# Substitutions in a minibinder against an Actinomycetota asparaginase

The target was an asparaginase from Actinomycetota, possibly a single domain of the enzyme.

Target sequence: MRLASVRSGLAETFDDVVAVAVDTEGTIVASSGDIAMPFYYRSAIKPIQAFAAISTGLDLPPEHLALASSSHGGYPVHIAIVRAMLADAGLDESALRTTPGRPRSRRADTALIERGDHTRRPILHNCSGKHAGWLAACVTAGWDTDTYLDPDHPLQRAIVDAVTAYTGLDPRPVGVDGCGAPTLRGDVCGLARAFAALDAAEELRSIRDAVAAYPALVAENRDDDGRVGAVWGGPQKGGAAGSFAMARAGIGIASKSVSGDSTNAILGALVLADRLGMITEGMRSALDRQFAPPVFGAGRVVGHVEVVAE

Starting binder, 71 residues: SEKEKIKKELDEALKKLKKNEGALADPEDLAKFVDLAVRYYHLTGELSNEVKGEMLIEGVTFKTIKEKLSK

Backbone model:
């Protein structure tokens, strides 16, 4: 589908969004754009990566499992859970090989700056919950905790196996994500199949329940993906470079913004959900900014992002 | 209805807290949000995932809600 950012009645900028919806058998029930286009899933595949971690026998409480699946904003509650996951595994934050970063949320970052804390740290990175869950899995499995990011490490092989199983695609060659982890590729059909399975498969129940129950622990932005997570009524996960997926009622929906825009990826998924009759009047009202992202001028709305070709 | 009015006010209070870019929520805005959440929970027995999520971010607990309802 083609999106336009409209300002004062003029379509000013454009993006293409590739999107697909599949049922639990992998049958395409809706699509838009070049659904064979390859991309890195980025953080959108974290729920399946968390499944690989708990398949070692690692037992996480729901909040920790939500954090292991998260691109968190770096609020105190997020950092406390990351520390608790590490401590429960007999580790501390020095074990994290996550790229040193700052809180993703402006408010959380401002709070640290006002206390005089300008340090970039691995625990502050929005992926630190994933890395803590991976380290806990390594301790459970007896795997080396110094090399868990190596593509040949048993954890990373288990992740590739899980992603292959649930997407039905080979996610190799792997790339390097912003957090330093191997990042996995496919197409929107693979990501949609993985999320249809996340919604329906018994072995994924603990993960889908945690992701759906704790959108504020999973989400990067309280007003974007966090709002979708709070309203949708099923698992959802966004990733960098405009990757997004959600599932409910046995339907998996995945989208990729070609320009790499997360707002546009969410809108593309919502357009397919709406075509399928999955959007209630209440959901549309609660997601009004996601269905029509505002364009601002002089502190007021002067236009919206619009679907200009399906 | 009273339920629909309080829900609208709670949604507005939530939006105001989410717009805050400062280190701490404005104490008056937070107090209004908590009051509306308590009143809505009293009427319905429920809080939405979005309201619960904001409570987590702001450090407001269900213990706080239950204490206000016990009076």
């Amino acid at each position: 589908m083609r999106l336009a950012s409209v300002r004062s009645g003029l379509a000013e900028t454009f993006d293409d969004v590739v999107a697909v919806a599949v049922d639990t058998e992998g049958t395409i029930v809706a699509s838009s754009g070049d659904i064979a286009m390859p991309f890195y899933y980025r953080s959108a595949i974290k729920p399946i990566q968390a499944f690989a971690a708990i398949s070692t026998g690692l037992d996480l409480p729901p909040e920790h499992l939500a954090l292991a699946s998260s691109s968190h904003g770096g609020y105190p509650v997020h950092i406390a859970i990351v520390r608790a996951m590490l401590a429960d595994a007999g580790l501390d934050e020095s074990a994290l090989r996550t790229t040193p970063g700052r809180p993703r949320s402006r408010r959380a970052d401002t709070a640290l700056i006002e206390r005089g804390d300008h340090t970039r740290r691995p625990i502050l990175h929005n992926c630190s919950g994933k890395h803590a869950g991976w380290l806990a899995a390594c301790v459970t499995a007896g795997w080396d905790t110094d090399t868990y990011l190596d593509p040949d490490h048993p954890l990373q092989r288990a992740i590739v196996d899980a992603v292959t199983a649930y997407t039905g695609l080979d996610p190799r060659p792997v790339g390097v994500d912003g957090c330093g982890a191997p990042t996995l590729r496919g197409d929107v059909c693979g990501l949609a199949r993985a999320f249809a399975a996340l919604d329906a498969a018994e072995e994924l129940r603990s993960i889908r329940d945690a992701v759906a129950a704790y959108p504020a622990l999973v989400a990067e932005n309280r007003d974007d993906d966090g709002r979708v997570g709070a309203v949708w009524g099923g698992p959802q996960k966004g990733g960098a470079a405009g990757s997004f997926a959600m599932a409910r009622a046995g339907i998996g929906i995945a989208s990729k913004s070609v320009s790499g825009d997360s707002t546009n990826a969410i809108l593309g998924a919502l357009v397919l959900a709406d075509r399928l009759g999955m959007i209630t009047e209440g959901m549309r009202s609660a997601l009004d900014r996601q269905f029509a992202p505002p364009v601002f001028g002089a502190g007021r709305v002067v236009g919206h992002v619009e679907v200009v070709a399906e | 209805s009273e339920k629909e009015k309080i829900k609208k006010e709670l949604d507005e209070a939530l939006k105001k807290l989410k717009k805050n870019e400062g280190a701490l929520a404005d104490p008056e805005d937070l107090a209004k949000f908590v009051d509306l959440a308590v009143r809505y929970y009293h009427l319905t027995g429920e809080l939405s995932n979005e309201v619960k999520g904001e409570m987590l971010i702001e450090g407001v607990t269900f213990k706080t809600i239950k204490e206000k309802l016990s009076k």

All structures and effects described here came from computation rather than laboratory measurement.

## A23G

Replacing A23, in a loop of the binder, with glycine lowered predicted affinity. Glycine removes a methyl group and loosens the backbone, but neither the starting design nor the mutant could be placed reliably on the target, so no contact explained the loss. The starting design remained the incumbent, the best design so far.

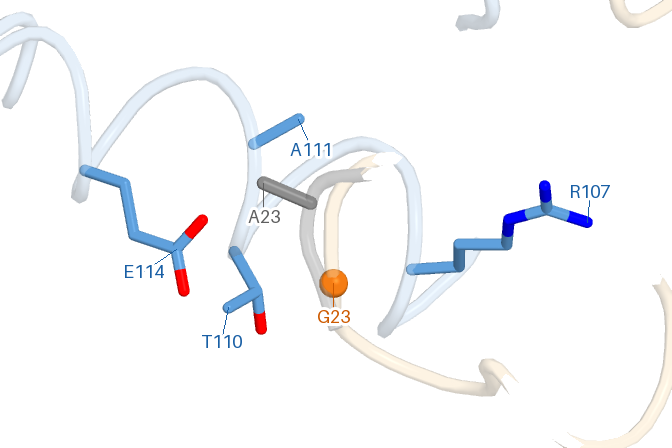
A23G near target R107, T110, A111 and E114, with the old side chain in gray, the new residue in orange and target residues in blue. Here and below, any dashes link polar atoms that lie close in one sampled model; the text goes by what most predictions agree on, which may be fewer bonds.

## E54I

In the binder's third helix, E54I was computed to be unfavorable and was dropped. Isoleucine removes a negative charge, and its β-branched side chain generally suits helices less well than glutamate's. With the binding geometry uncertain, either explanation was tentative.

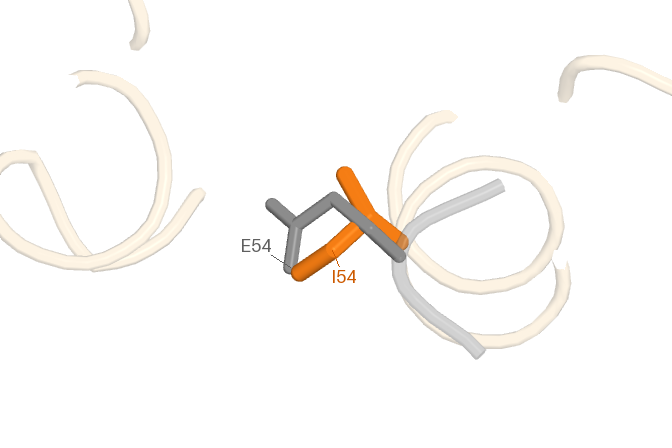
E54I, with no target residue close enough to show.

## E21L

The loop substitution E21L was expected to reduce affinity and was not kept. It traded a carboxylate for a hydrophobic side chain, and no dependable binding mode emerged to show a partner for either.

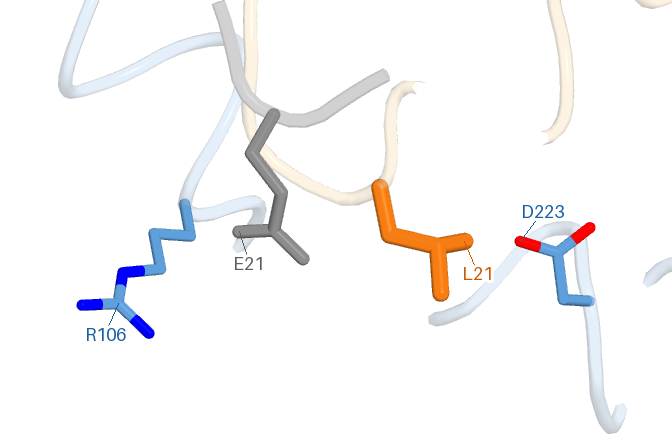
E21L with target R106 and D223.

## A23K and E54D

Combining A23K in the loop with E54D in helix 3 was predicted to diminish binding, so the incumbent stayed. One substitution added a positive charge and the other shortened an acidic side chain. Their effects could not be separated, and the interface was still undefined.

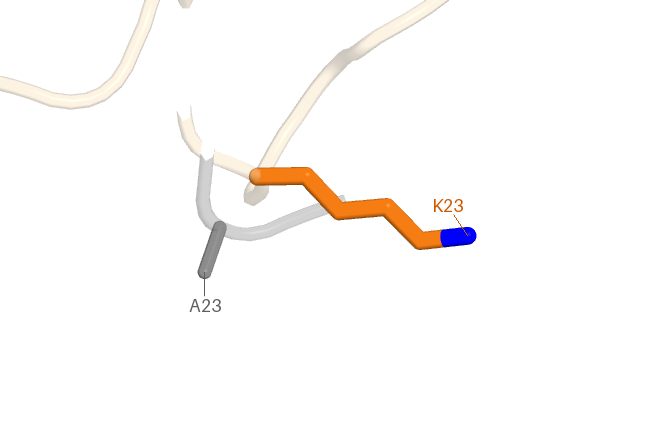
A23K in the double mutant, with no target residue within drawing distance.

## E21G

Predicted affinity was lower for E21G, and it was discarded. Both leucine and glycine had now fared worse than glutamate at this loop position. That might reflect a role for the charge, although there were no trustworthy contacts to confirm it.

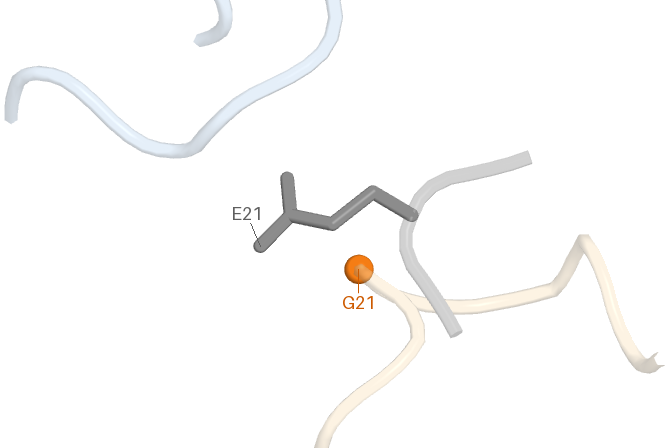
E21G, with no target residue near enough to appear.

## G53W

G53W, in helix 3, was expected to reduce affinity and was set aside. Tryptophan offers a broad surface for burial but needs far more room than glycine. The mutant's placement was too uncertain to tell whether crowding was responsible.

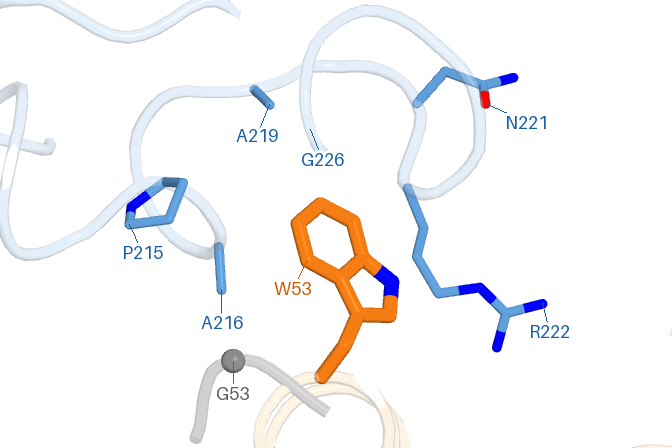
G53W with target P215, A216, A219, N221, R222 and G226.

## G53A and E58D

Two helix 3 substitutions, G53A and E58D, were together computed to be unfavorable, and neither was retained. Alanine usually stabilizes a helix relative to glycine, whereas aspartate tends to weaken one relative to glutamate. With both changed and no settled interface, neither could be singled out.

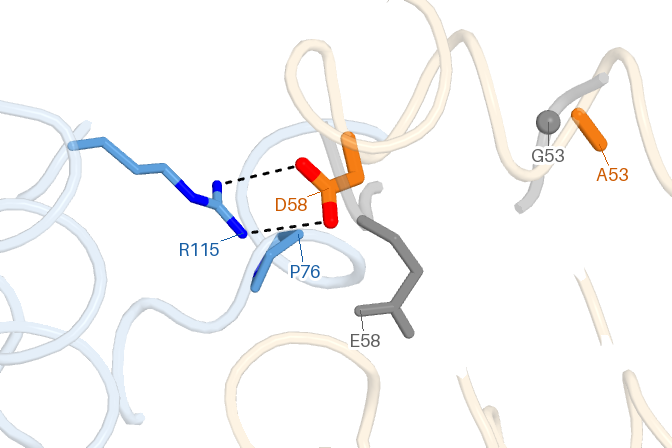
E58D and G53A with target P76 and R115.

## N49Q

Lengthening an amide side chain in helix 3 through N49Q was predicted to diminish binding. The binder again lacked a credible position on the target, leaving the result unexplained and the incumbent unchanged.

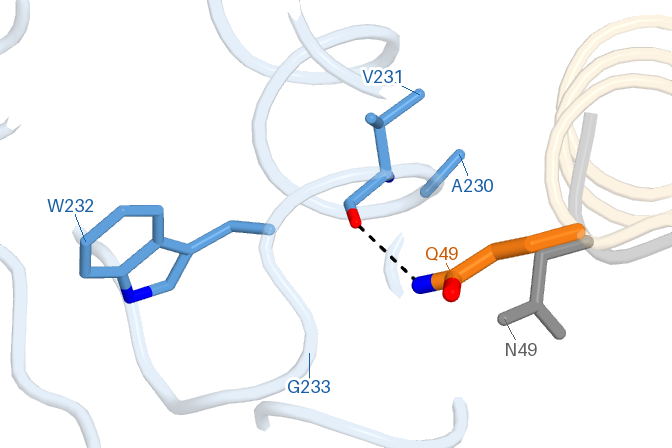
N49Q with target A230, V231, W232 and G233.

## A23L

The A23L mutant had lower predicted affinity and was passed over. Both shrinking and enlarging this loop alanine had thus been unfavorable in the models, though none was reliable enough to reveal why.

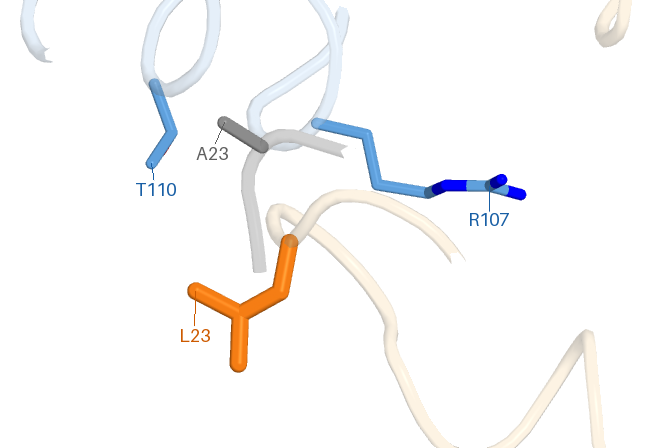
A23L with target R107 and T110.

## E54Q

E54Q, in helix 3, was computed to be unfavorable, so the starting design stayed in place. Glutamine keeps roughly the shape of glutamate without its charge. Alongside E54I, this suggested that the carboxylate mattered, but the unresolved complex identified no partner for it.

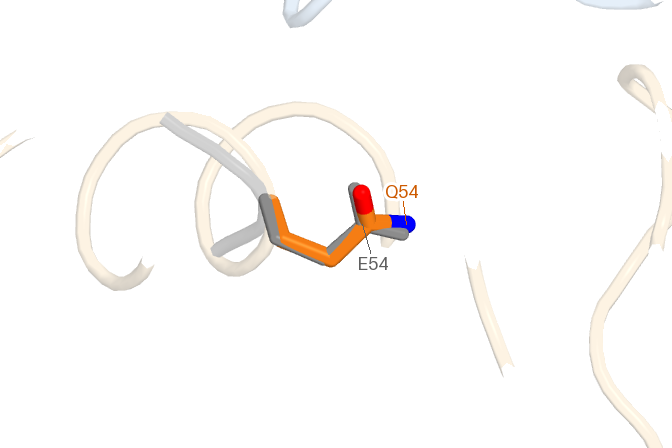
E54Q, with no target residue in close range.

## K52M

K52M, in helix 3, was predicted to boost binding greatly. The binder now adopted a well-defined position, with its M52 resting against target Y214. Methionine is long and flexible like lysine but uncharged, so it could plausibly cover the aromatic ring without the cost of stripping water from an ammonium group. This mutant became the incumbent.

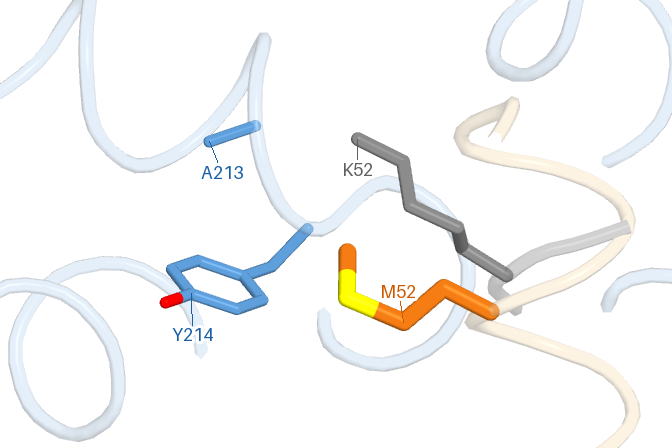
K52M with target A213 and Y214.

## N49P

Predicted affinity was higher when N49P was added in helix 3. The asparagine had hydrogen-bonded to the backbone of target A212 and lain against target A213 and P215. Proline gave up the hydrogen bond but kept both nonpolar contacts.

Its ring may have suited this hydrophobic patch better, or its rigid backbone may have steadied the early part of the helix. A hydrogen bond can also be worth little when water would supply a similar one. P49 was carried forward with M52.

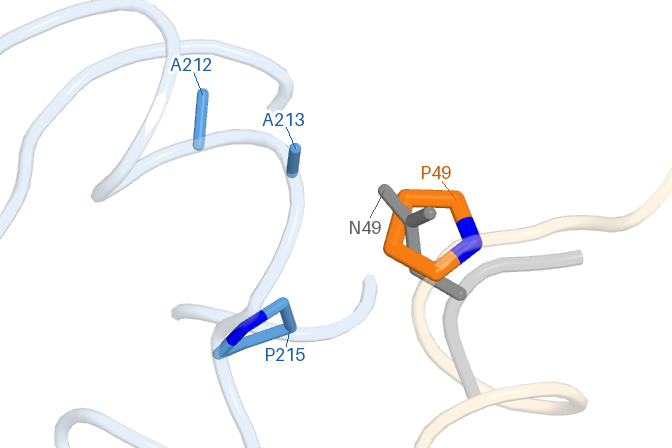
N49P with target A212, A213 and P215.

## E50S

At the next position in helix 3, E50S was expected to reduce affinity sharply and was rejected. Binder E50 had leaned on target A230, whereas serine made no lasting contact. The binder shifted, and its P49 lost touch with target A213.

Binder K18 also moved away from the similarly charged target R227, but any relief of repulsion evidently did not compensate. Since alanine cannot form a salt bridge, the glutamate's reach may have mattered more than its charge at this contact.

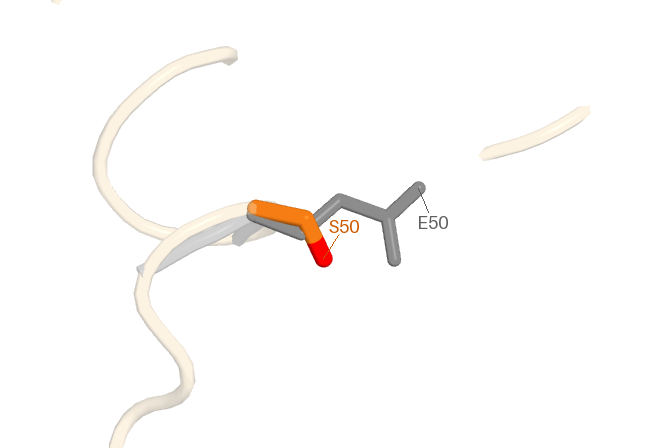
E50S, with the earlier binder overlaid on the mutant's pose and no target residue close enough to draw.

## L56A and F62L

Pairing L56A in helix 3 with F62L in helix 4 was computed to be strongly unfavorable. In the incumbent, L56 had touched target V77, and F62 had sat against target E63 and Y214. With both side chains made smaller, the binder no longer had a convincing binding mode. Lost hydrophobic packing was a likely cause, although the share of each substitution was unknown. L56 and F62 were kept.

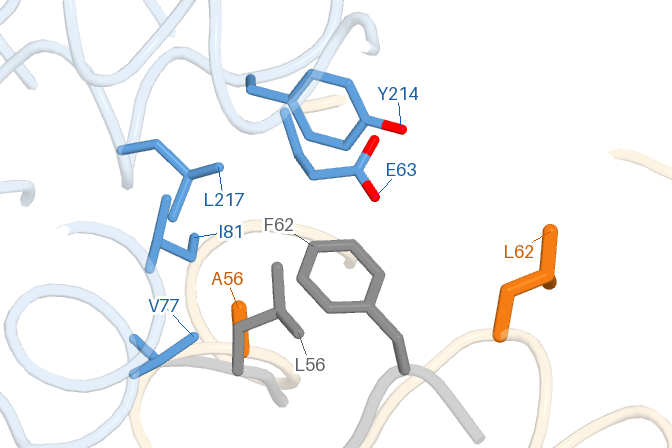
F62L and L56A overlaid on the earlier design's pose, with target E63, V77, I81, Y214 and L217.

## L17M and G22E

Together, L17M in helix 1 and G22E in the following loop were expected to enhance affinity. Binder position 17 made a backbone hydrogen bond to target R222 with either side chain. Binder G22 had only grazed target R107 and T110, whereas E22 formed a salt bridge with target R106.

Elsewhere, binder K18 and N20 gained backbone hydrogen bonds to target R227 and R222, respectively, while binder E58 lost its salt bridge to R222. An added carboxylate plausibly suited this arginine-rich surface, but neither substitution was tested alone, so the gain belonged to the pair. Both were carried forward.

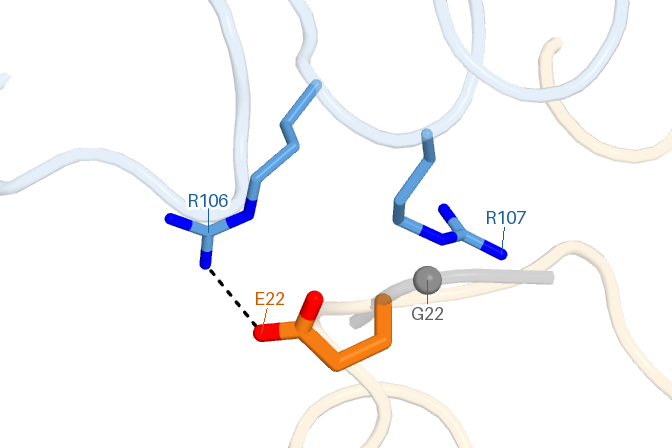
G22E with target R106 and R107.

## The design with L17M, G22E, N49P and K52M

The best design overall carried these four substitutions. It had a confidently modelled interface and far higher predicted affinity than the starting binder.

Final sequence: SEKEKIKKELDEALKKMKKNEEALADPEDLAKFVDLAVRYYHLTGELSPEVMGEMLIEGVTFKTIKEKLSK

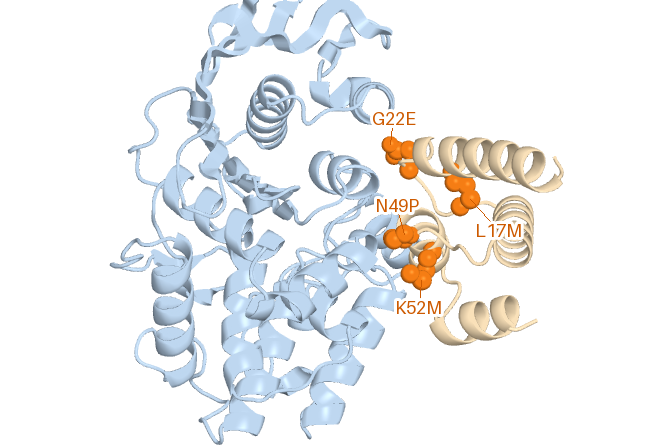
The final complex, with the target in pale blue, the binder in pale orange and the substituted side chains as orange spheres.

## What this target wants from a binder

The predictions favored nonpolar side chains against the target surface formed by Y75, V77 and A213 to P215. The clearest evidence was for methionine at binder position 52, against Y214, followed by proline at 49, against A213 and P215. Binder L56 and F62 covered target V77, with F62 also reaching Y214, while binder L24 and I57 met target Y75.

Around the target's arginines, the models favored acidic side chains and backbone hydrogen bonds. Binder E21, E22, E54 and E58 paired with target R227, R106, R222 and R107, respectively, and binder positions 17, 18, 20 and 23 added backbone hydrogen bonds. Positions 21, 23, 54 and 58 were varied only before a defined interface appeared, so those mutants did not directly test these contacts.

The predictions argued most strongly against lysine at binder position 52, shortening E50 to serine beside target A230, and trimming L56 and F62 together.